# An antibody Fv against a cupin barrel protein

Target, a Cupin 2 conserved barrel domain-containing protein from Thermodesulfobacteriota: MSEIKSVGTMQLIDNYDALKYYPTGVEGDLAPMLHGEHLSSHAMIIPPGFYPPHSHPMELLIICVKGSCDIFQGDGSVRGVMNPGSVALVPPNAEIGQEIHGPEPCQILVMVAPTVRTREEFVAMLDKASV

Starting Fv: VH: QVQLKESGPGLVQPSQTLSLTCTVSGFSLTSANINWVRQATGRGLEWMGGVLYDGDTEYNSALKSRLTITRDTSKSQVFLKMHSLQSEDTATYYCARVIKYPEQGRSVITAWGQGTTVTVSS VL: DIQMTQSPASLSASLGETVTIECRASEDISNLLAWYQQKPGKSPQLLIYNAKKLKTGVPSRFSGSGSGTQYSLKINSLQSEDVASYFCQHSIKLPWTFGGGTKLELK

Here is the predicted structure of the unmutated complex.
Amino acid sequence: MSEIKSVGTMQLIDNYDALKYYPTGVEGDLAPMLHGEHLSSHAMIIPPGFYPPHSHPMELLIICVKGSCDIFQGDGSVRGVMNPGSVALVPPNAEIGQEIHGPEPCQILVMVAPTVRTREEFVAMLDKASV
Amino acid sequence: QVQLKESGPGLVQPSQTLSLTCTVSGFSLTSANINWVRQATGRGLEWMGGVLYDGDTEYNSALKSRLTITRDTSKSQVFLKMHSLQSEDTATYYCARVIKYPEQGRSVITAWGQGTTVTVSS
Amino acid sequence: DIQMTQSPASLSASLGETVTIECRASEDISNLLAWYQQKPGKSPQLLIYNAKKLKTGVPSRFSGSGSGTQYSLKINSLQSEDVASYFCQHSIKLPWTFGGGTKLELK
């Protein structure tokens, strides 16, 4: 059964929770969602822990949908807390560290601009790493 | 909430095989890299090896000939077996969670277990 | 293997003093250096990663510096809870190696 439905020229996923999640080896598990011409998206489930800052050349929009997560830069003096409903914009090449105190995982949706790979390419990268 | 706990024998005899278990909680082993580090009195800390989230292993070449690290992801357990024990293997053994960023060549030990002390009858 | 040379091996200081611990690598480690604090009878805990970045929750009186082969850990205004052994560790290539440690005590 396809995880992605067509609605005319639009694409629809009924529930990001029902997608297949792949281990990333870094920040928990990730499910690719939709990949368009200019934007792509994925869901993440990040277990409790300390995740040192990392950066991406793309711009990220992050929405917390469950649990909570501290986001920080540098030594952690620059920090904020994401709770369900929180939205964060991470500029290109900005470092973002995360700390999830738990006991619940933090669940986030991530939008990425620009699109840098097809959904199939992303799944292949994730699937190969999880063999 | 991230916890690692080592268990095993406190006293073993020379030439025997050491068997240690690391039980983790708060995260899945399929999403984590677990390493073993030991600390001998007066000799400091020594990285022994680890098992990656995908099941691949890495070993310190100095120990590789007698060291095996395995895991059971369904039990949240990582195992260390080391044969041919000698008195210099007396140490506190730690399991530790490592966050790796392979493209940046970075690895950070972010959490340590409590440690378990192993004495080889010296 | 990369050798990590840490100095001093032991250090006594008074409350409120500033102390510095040195760590030298036998080759360039490109700031891929961590510092760990180990209080008596406890496991090590991450203090600083990437040479200069404090782990969240670590007091700002701790700071890391250096580059290339030479690195330092500095503790400003020493507190009684800072009594511990301190270890540096590189992660640029396997095997990861640690400095010999510095035992910090109060006078």

Heavy CDRs H1 and H2 meet the target's Thr24–Asp29 stretch. CDR-H3 and the light chain share target Phe50–His54, and CDR-L2 reaches target Phe72, Glu95 and Glu99.

All structures and binding effects here are computed predictions, not measurements. Numbering is sequential along each chain. Binder residues are marked heavy or light, and all others belong to the target. Each round modifies the template, the best design so far.

## The heavy loops and their light-chain neighbours

Problem 1. Is heavy Gly26→Asp + heavy Tyr101→Phe predicted to gain or lose affinity?

Solution. Neither, so the template stays. Heavy Phe101 still lies against target Val26, Pro52 and His54. A hydrogen bond to Pro52's backbone and heavy Arg106's salt bridge with target Glu95 disappear, apparently at little cost. Heavy position 26 remains peripheral.

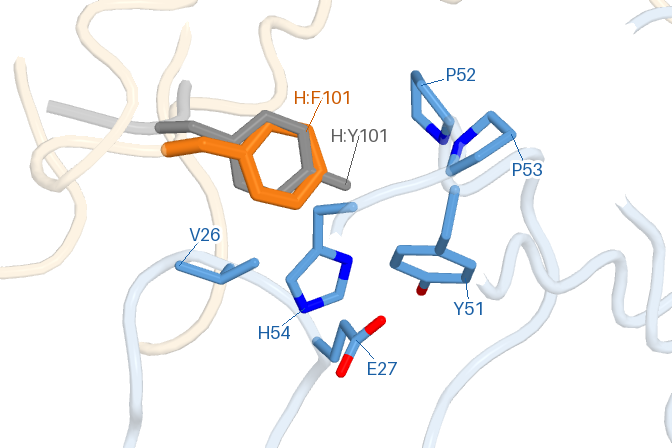
Heavy Tyr101→Phe, old side chain gray and new orange, with target Val26, Pro52 and His54 in blue. Each close-up shows one of several predicted models, with close polar atoms joined by dashes; the text goes by what most predictions agree on, which may be fewer bonds.

Problem 2. Is heavy Tyr53→Phe modelled as affinity-enhancing, affinity-reducing or neutral?

Solution. Neutral, and it is not kept. Without its hydroxyl, this CDR-H2 ring still covers target Thr24, Gly25 and Ala129 and adds Pro23, suggesting that the hydroxyl is dispensable.

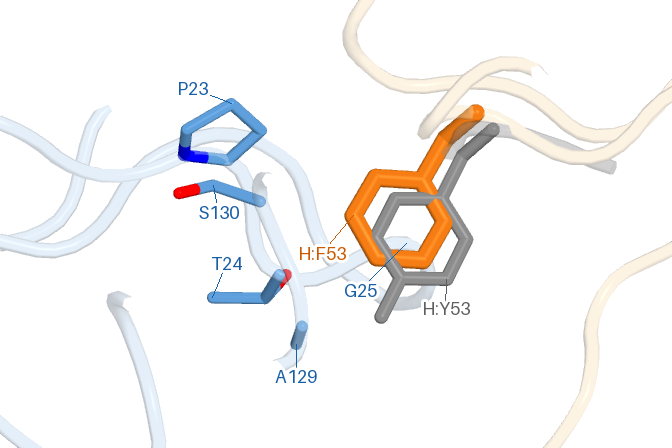
Heavy Tyr53→Phe beside target Pro23, Thr24, Gly25 and Ala129.

Problem 3. Would heavy Ile99→Trp + light Lys55→Trp leave binding unaffected?

Solution. No, predicted binding drops sharply, and no reliable complex emerges. In the template, heavy Ile99 rests on target Tyr51 and Pro52, and light Lys55 on target Phe50. Either tryptophan may be too bulky there.

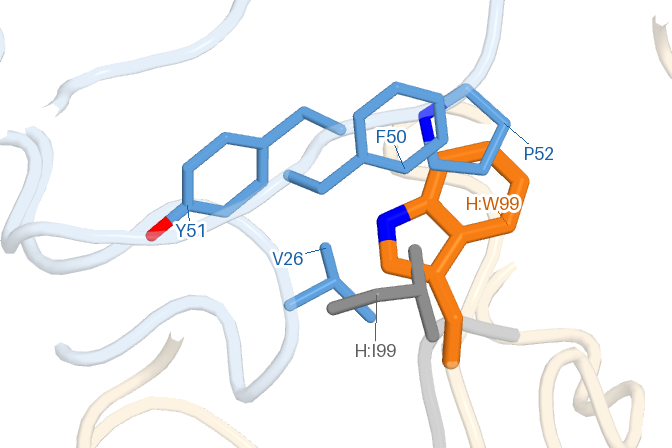
Heavy Ile99→Trp near target Tyr51 and Pro52.

Problem 4. Does heavy Ser31→Asn + heavy Val108→Ile help or harm binding?

Solution. It is predicted to help, and becomes the template. Heavy Asn31 keeps serine's contacts with target Gly28 and Asp29, while the longer side chain reaches Pro23 and hydrogen-bonds to Thr24's backbone. Heavy Ile108 stays on target Pro52. Neither substitution can be credited separately.

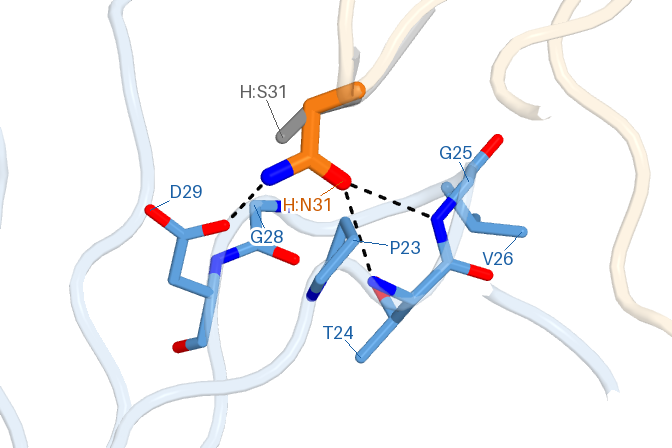
Heavy Ser31→Asn with target Pro23, Thr24, Gly28 and Asp29.

## CDR-H3 and the flanking loops

Problem 5. Does heavy Lys100→Tyr + light Thr56→Trp gain or lose affinity?

Solution. It loses much predicted affinity, and its placement becomes uncertain. Light Thr56 had fitted against target Phe50 and Phe72, hydrogen-bonding to Glu99, a fit tryptophan probably cannot copy. Heavy Lys100 only grazed target Val26, but its replacement may also contribute.

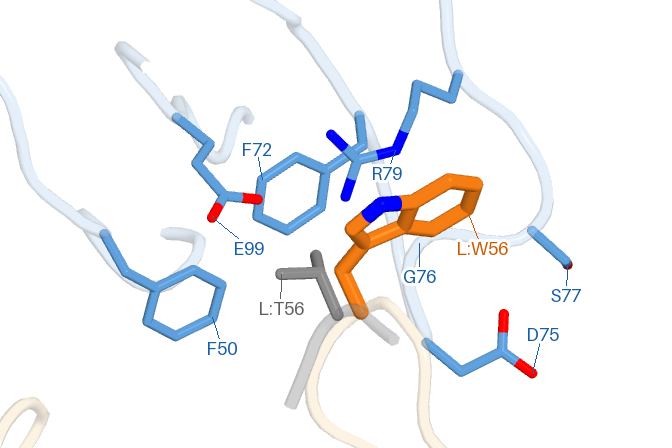
Light Thr56→Trp among target Phe50, Phe72 and Glu99.

Problem 6. How would you classify heavy Phe27→Trp + heavy Tyr101→Leu: enhancing, reducing or neutral?

Solution. Affinity-reducing, as modelled. Heavy Leu101 retains target Pro52 but loses Val26, His54 and the backbone hydrogen bond, perhaps lacking the ring's reach. Heavy Gln104 also leaves target His54 and Ser55. Heavy Trp27 keeps target Pro47 and adds a hydrogen bond to Pro48's backbone.

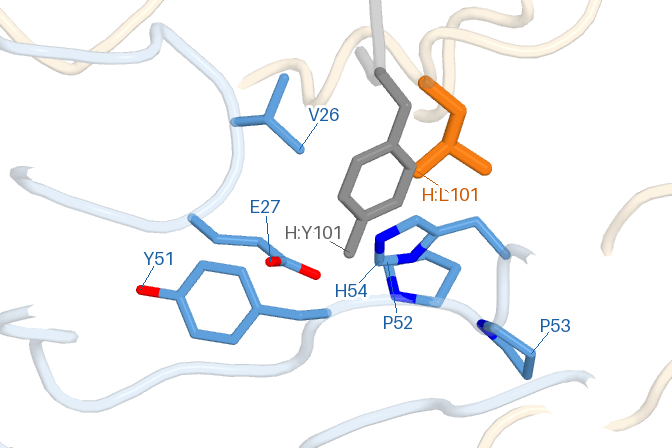
Heavy Tyr101→Leu near target Val26, Pro52 and His54.

Problem 7. Is it true that heavy Lys100→Arg + heavy Tyr101→Lys leaves binding unchanged?

Solution. No, computed binding falls steeply, leaving no trustworthy structure to inspect. The first substitution conserves charge at a marginal contact. The second seems the likelier cause, since it trades a ring spanning target Val26, Pro52 and His54 for a flexible, charged chain.

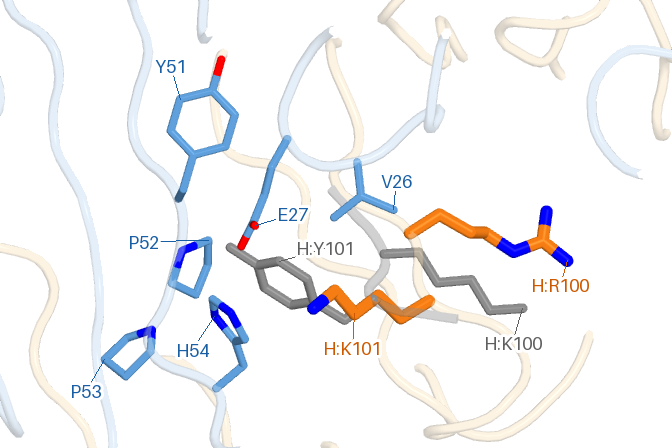
Heavy Lys100→Arg + heavy Tyr101→Lys near target Val26, Glu27 and Pro52.

Problem 8. Plainly, does heavy Asn31→Ser + heavy Tyr101→Met help or harm?

Solution. It harms predicted binding. Heavy Ser31 gives up target Pro23 and the Thr24 hydrogen bond. Heavy Met101 touches target Pro52 and His54 but loses Val26 and the bond to Pro52's backbone. Either loss could matter.

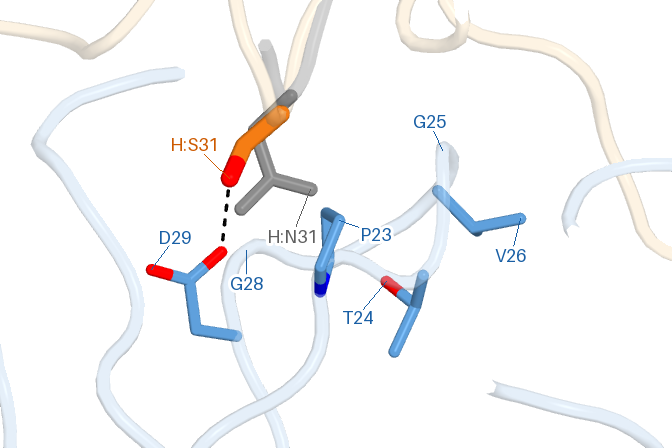
Heavy Asn31→Ser with target Pro23, Thr24 and Asp29.

## CDR-L2 and CDR-H2

Problem 9. Relative to the template, does light Thr56→Phe gain or lose affinity?

Solution. It loses heavily in the prediction. The ring lies against target Gly76 and Arg79, abandoning Phe50, Phe72 and the Glu99 hydrogen bond. This lone substitution suggests that the site suits a small, polar side chain.

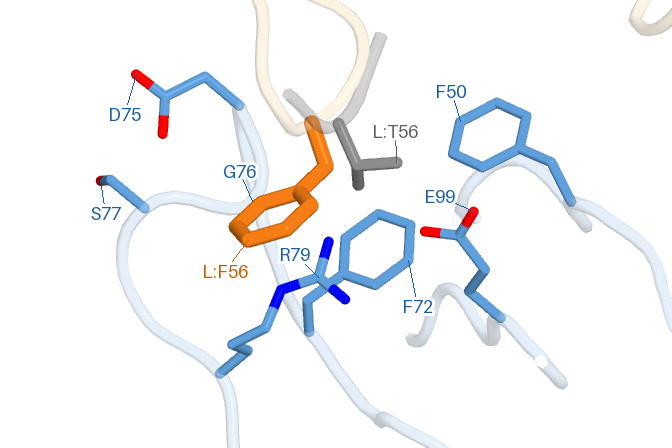
Light Thr56→Phe among target Phe50, Gly76, Arg79 and Glu99.

Problem 10. Is heavy Tyr53→Asp + heavy Thr110→Ser enhancing, reducing or neutral?

Solution. Strongly affinity-reducing by prediction, with no dependable binding geometry. Aspartate puts a charge where a ring covered target Thr24, Gly25 and Ala129. Serine removes a methyl group beside target Phe50 and Pro52. Both plausibly cost nonpolar contact.

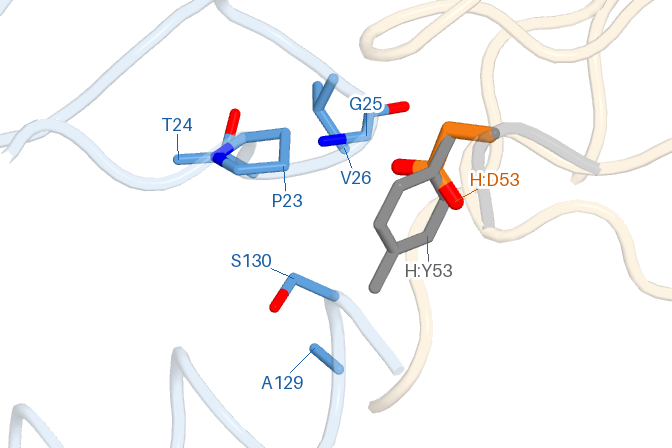
Heavy Tyr53→Asp, overlaid on the template's pose, near target Thr24, Gly25 and Ala129.

Problem 11. Would binding stay the same with heavy Tyr53→Phe + light Lys53→Asn?

Solution. No, predicted binding rises, and this becomes the template. Heavy Phe53 stays on target Gly25 and Ala129, losing Thr24 and a hydrogen bond to Ala129's backbone. Light Asn53 exchanges a salt bridge with target Glu95 for contact with Gly74. Elsewhere, heavy Thr30, heavy Asn31 and heavy Arg97 gain contacts along target Pro23–Val26. Round 2's neutral result hints that the light substitution matters, though the template has since changed.

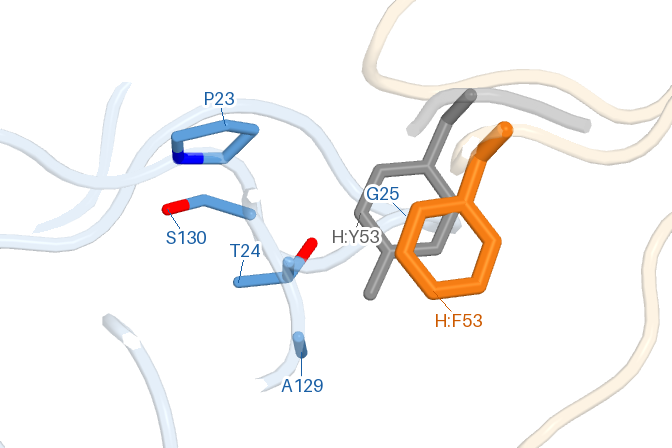
Heavy Tyr53→Phe with target Thr24, Gly25 and Ala129.

## CDR-H1 and the Phe50–His54 stretch

Problem 12. Should heavy Phe27→Leu + heavy Tyr101→Arg gain or lose affinity?

Solution. It is expected to lose affinity. Heavy Arg101 forms a salt bridge with target Glu27 and keeps the backbone hydrogen bond, but no longer packs against Pro52. Heavy Leu27 still meets target Pro47, while heavy Asn31 loses bonds to target Gly25 and Gly28. The new charge pair apparently cannot compensate.

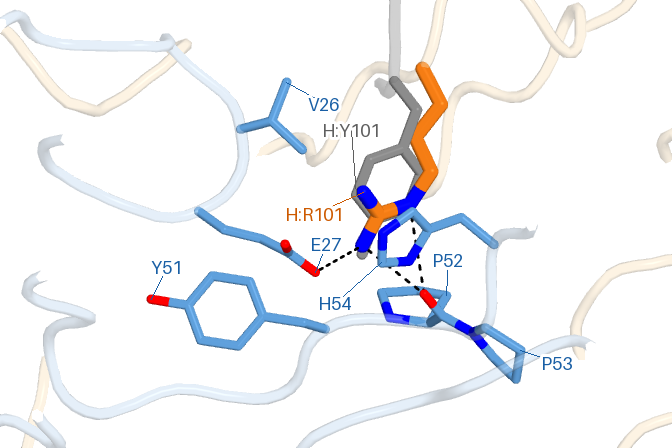
Heavy Tyr101→Arg beside target Glu27, Pro52 and His54.

Problem 13. Which describes heavy Gly26→Ile + heavy Asn31→Glu: enhancing, reducing or neutral?

Solution. Neutral for computed affinity, so the template stays. Heavy Glu31 loses asparagine's hydrogen bonds and sits near the like charge of target Asp29. Heavy Ile26 gains contact with target Pro48, and heavy Arg97 shifts its bonding from target Val26 to Pro48 and Tyr51. Gains and losses may cancel.

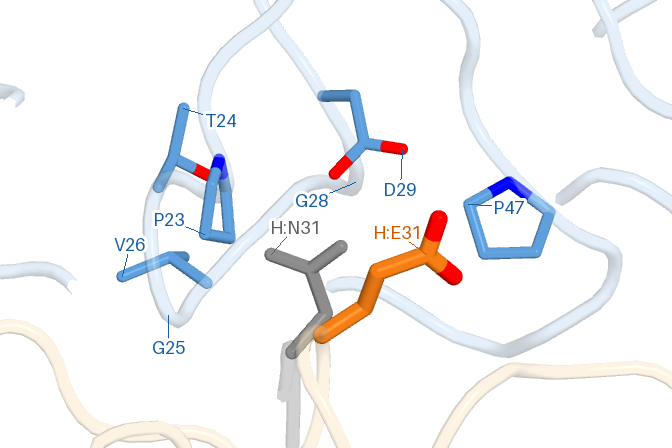
Heavy Asn31→Glu near target Gly28 and Asp29.

Problem 14. Is binding unaffected by heavy Asn31→Asp + light Lys55→His?

Solution. No, modelled binding drops greatly, and the Fv cannot be placed reliably. Aspartate lacks asparagine's side-chain hydrogen-bond donor and may repel target Asp29. Yet round 13's variant tolerates glutamate there, so charge alone is a doubtful explanation. Histidine may instead disturb the contact with target Phe50.

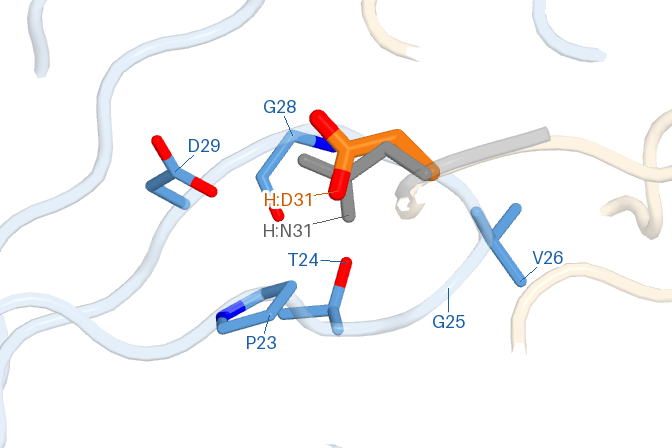
Heavy Asn31→Asp, overlaid on the template's pose, near target Thr24 and Asp29.

Problem 15. Does light Leu54→Asn + light Thr56→Phe help or harm?

Solution. It harms expected binding. Light Phe56 keeps target Arg79 but loses Phe50, Phe72 and Glu99, echoing round 9. Light position 54 only brushes target Asp75 before and after, so the phenylalanine is the likelier cause.

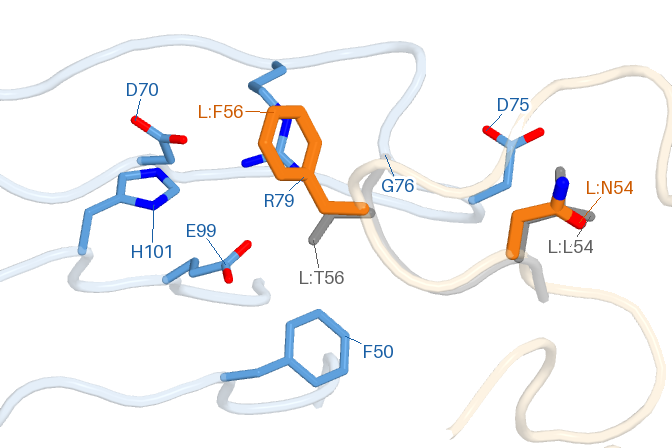
Light Leu54→Asn + light Thr56→Phe among target Phe50, Asp75, Arg79 and Glu99.

Problem 16. Does heavy Thr110→Val gain or lose affinity?

Solution. It gains predicted affinity and is kept. Both side chains sit against target Phe50 and Pro52, so the contacts alone do not explain the gain. Replacing a hydroxyl with a methyl, at nearly the same size, plausibly suits these nonpolar rings.

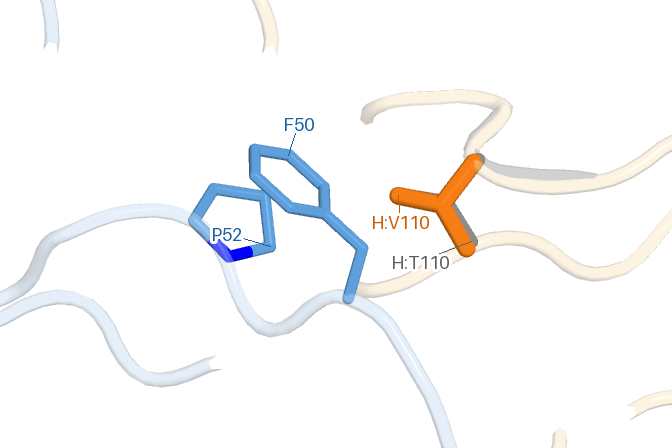
Heavy Thr110→Val against target Phe50 and Pro52.

## The whole interface

The best design carries heavy Ser31→Asn + heavy Tyr53→Phe + heavy Val108→Ile + heavy Thr110→Val + light Lys53→Asn. It is predicted to bind far better than the starting Fv, with a confidently modelled interface.

Final Fv: VH: QVQLKESGPGLVQPSQTLSLTCTVSGFSLTNANINWVRQATGRGLEWMGGVLFDGDTEYNSALKSRLTITRDTSKSQVFLKMHSLQSEDTATYYCARVIKYPEQGRSIIVAWGQGTTVTVSS VL: DIQMTQSPASLSASLGETVTIECRASEDISNLLAWYQQKPGKSPQLLIYNAKNLKTGVPSRFSGSGSGTQYSLKINSLQSEDVASYFCQHSIKLPWTFGGGTKLELK

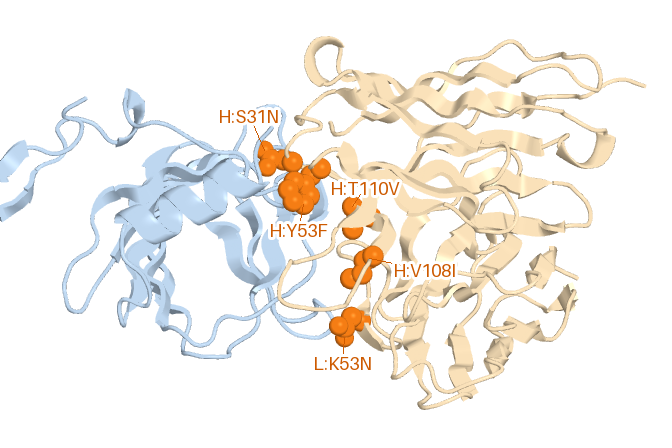
The final complex, target pale blue and binder pale orange, with substituted side chains as orange spheres.

The predictions favor nonpolar cover over target Phe50–Pro52, supplied by heavy Ile99, heavy Ile108, heavy Val110 and light Tyr49. They favor an aromatic ring at heavy 101, spanning target Val26, Pro52 and His54, and another at heavy 53, against target Gly25 and Ala129. Compact, uncharged hydrogen-bonding residues suit the flanks: heavy Asn31 along target Thr24–Asp29, and light Thr56 beside target Glu99. The salt bridge from light 53 appears dispensable.

The clearest thing to avoid is a large ring at light 56. Less certainly, because these substitutions come paired with others, the predictions disfavor nonaromatic residues at heavy 101, tryptophan at heavy 99, rings at light 55, serine at heavy 110, and aspartate at heavy 31 or heavy 53.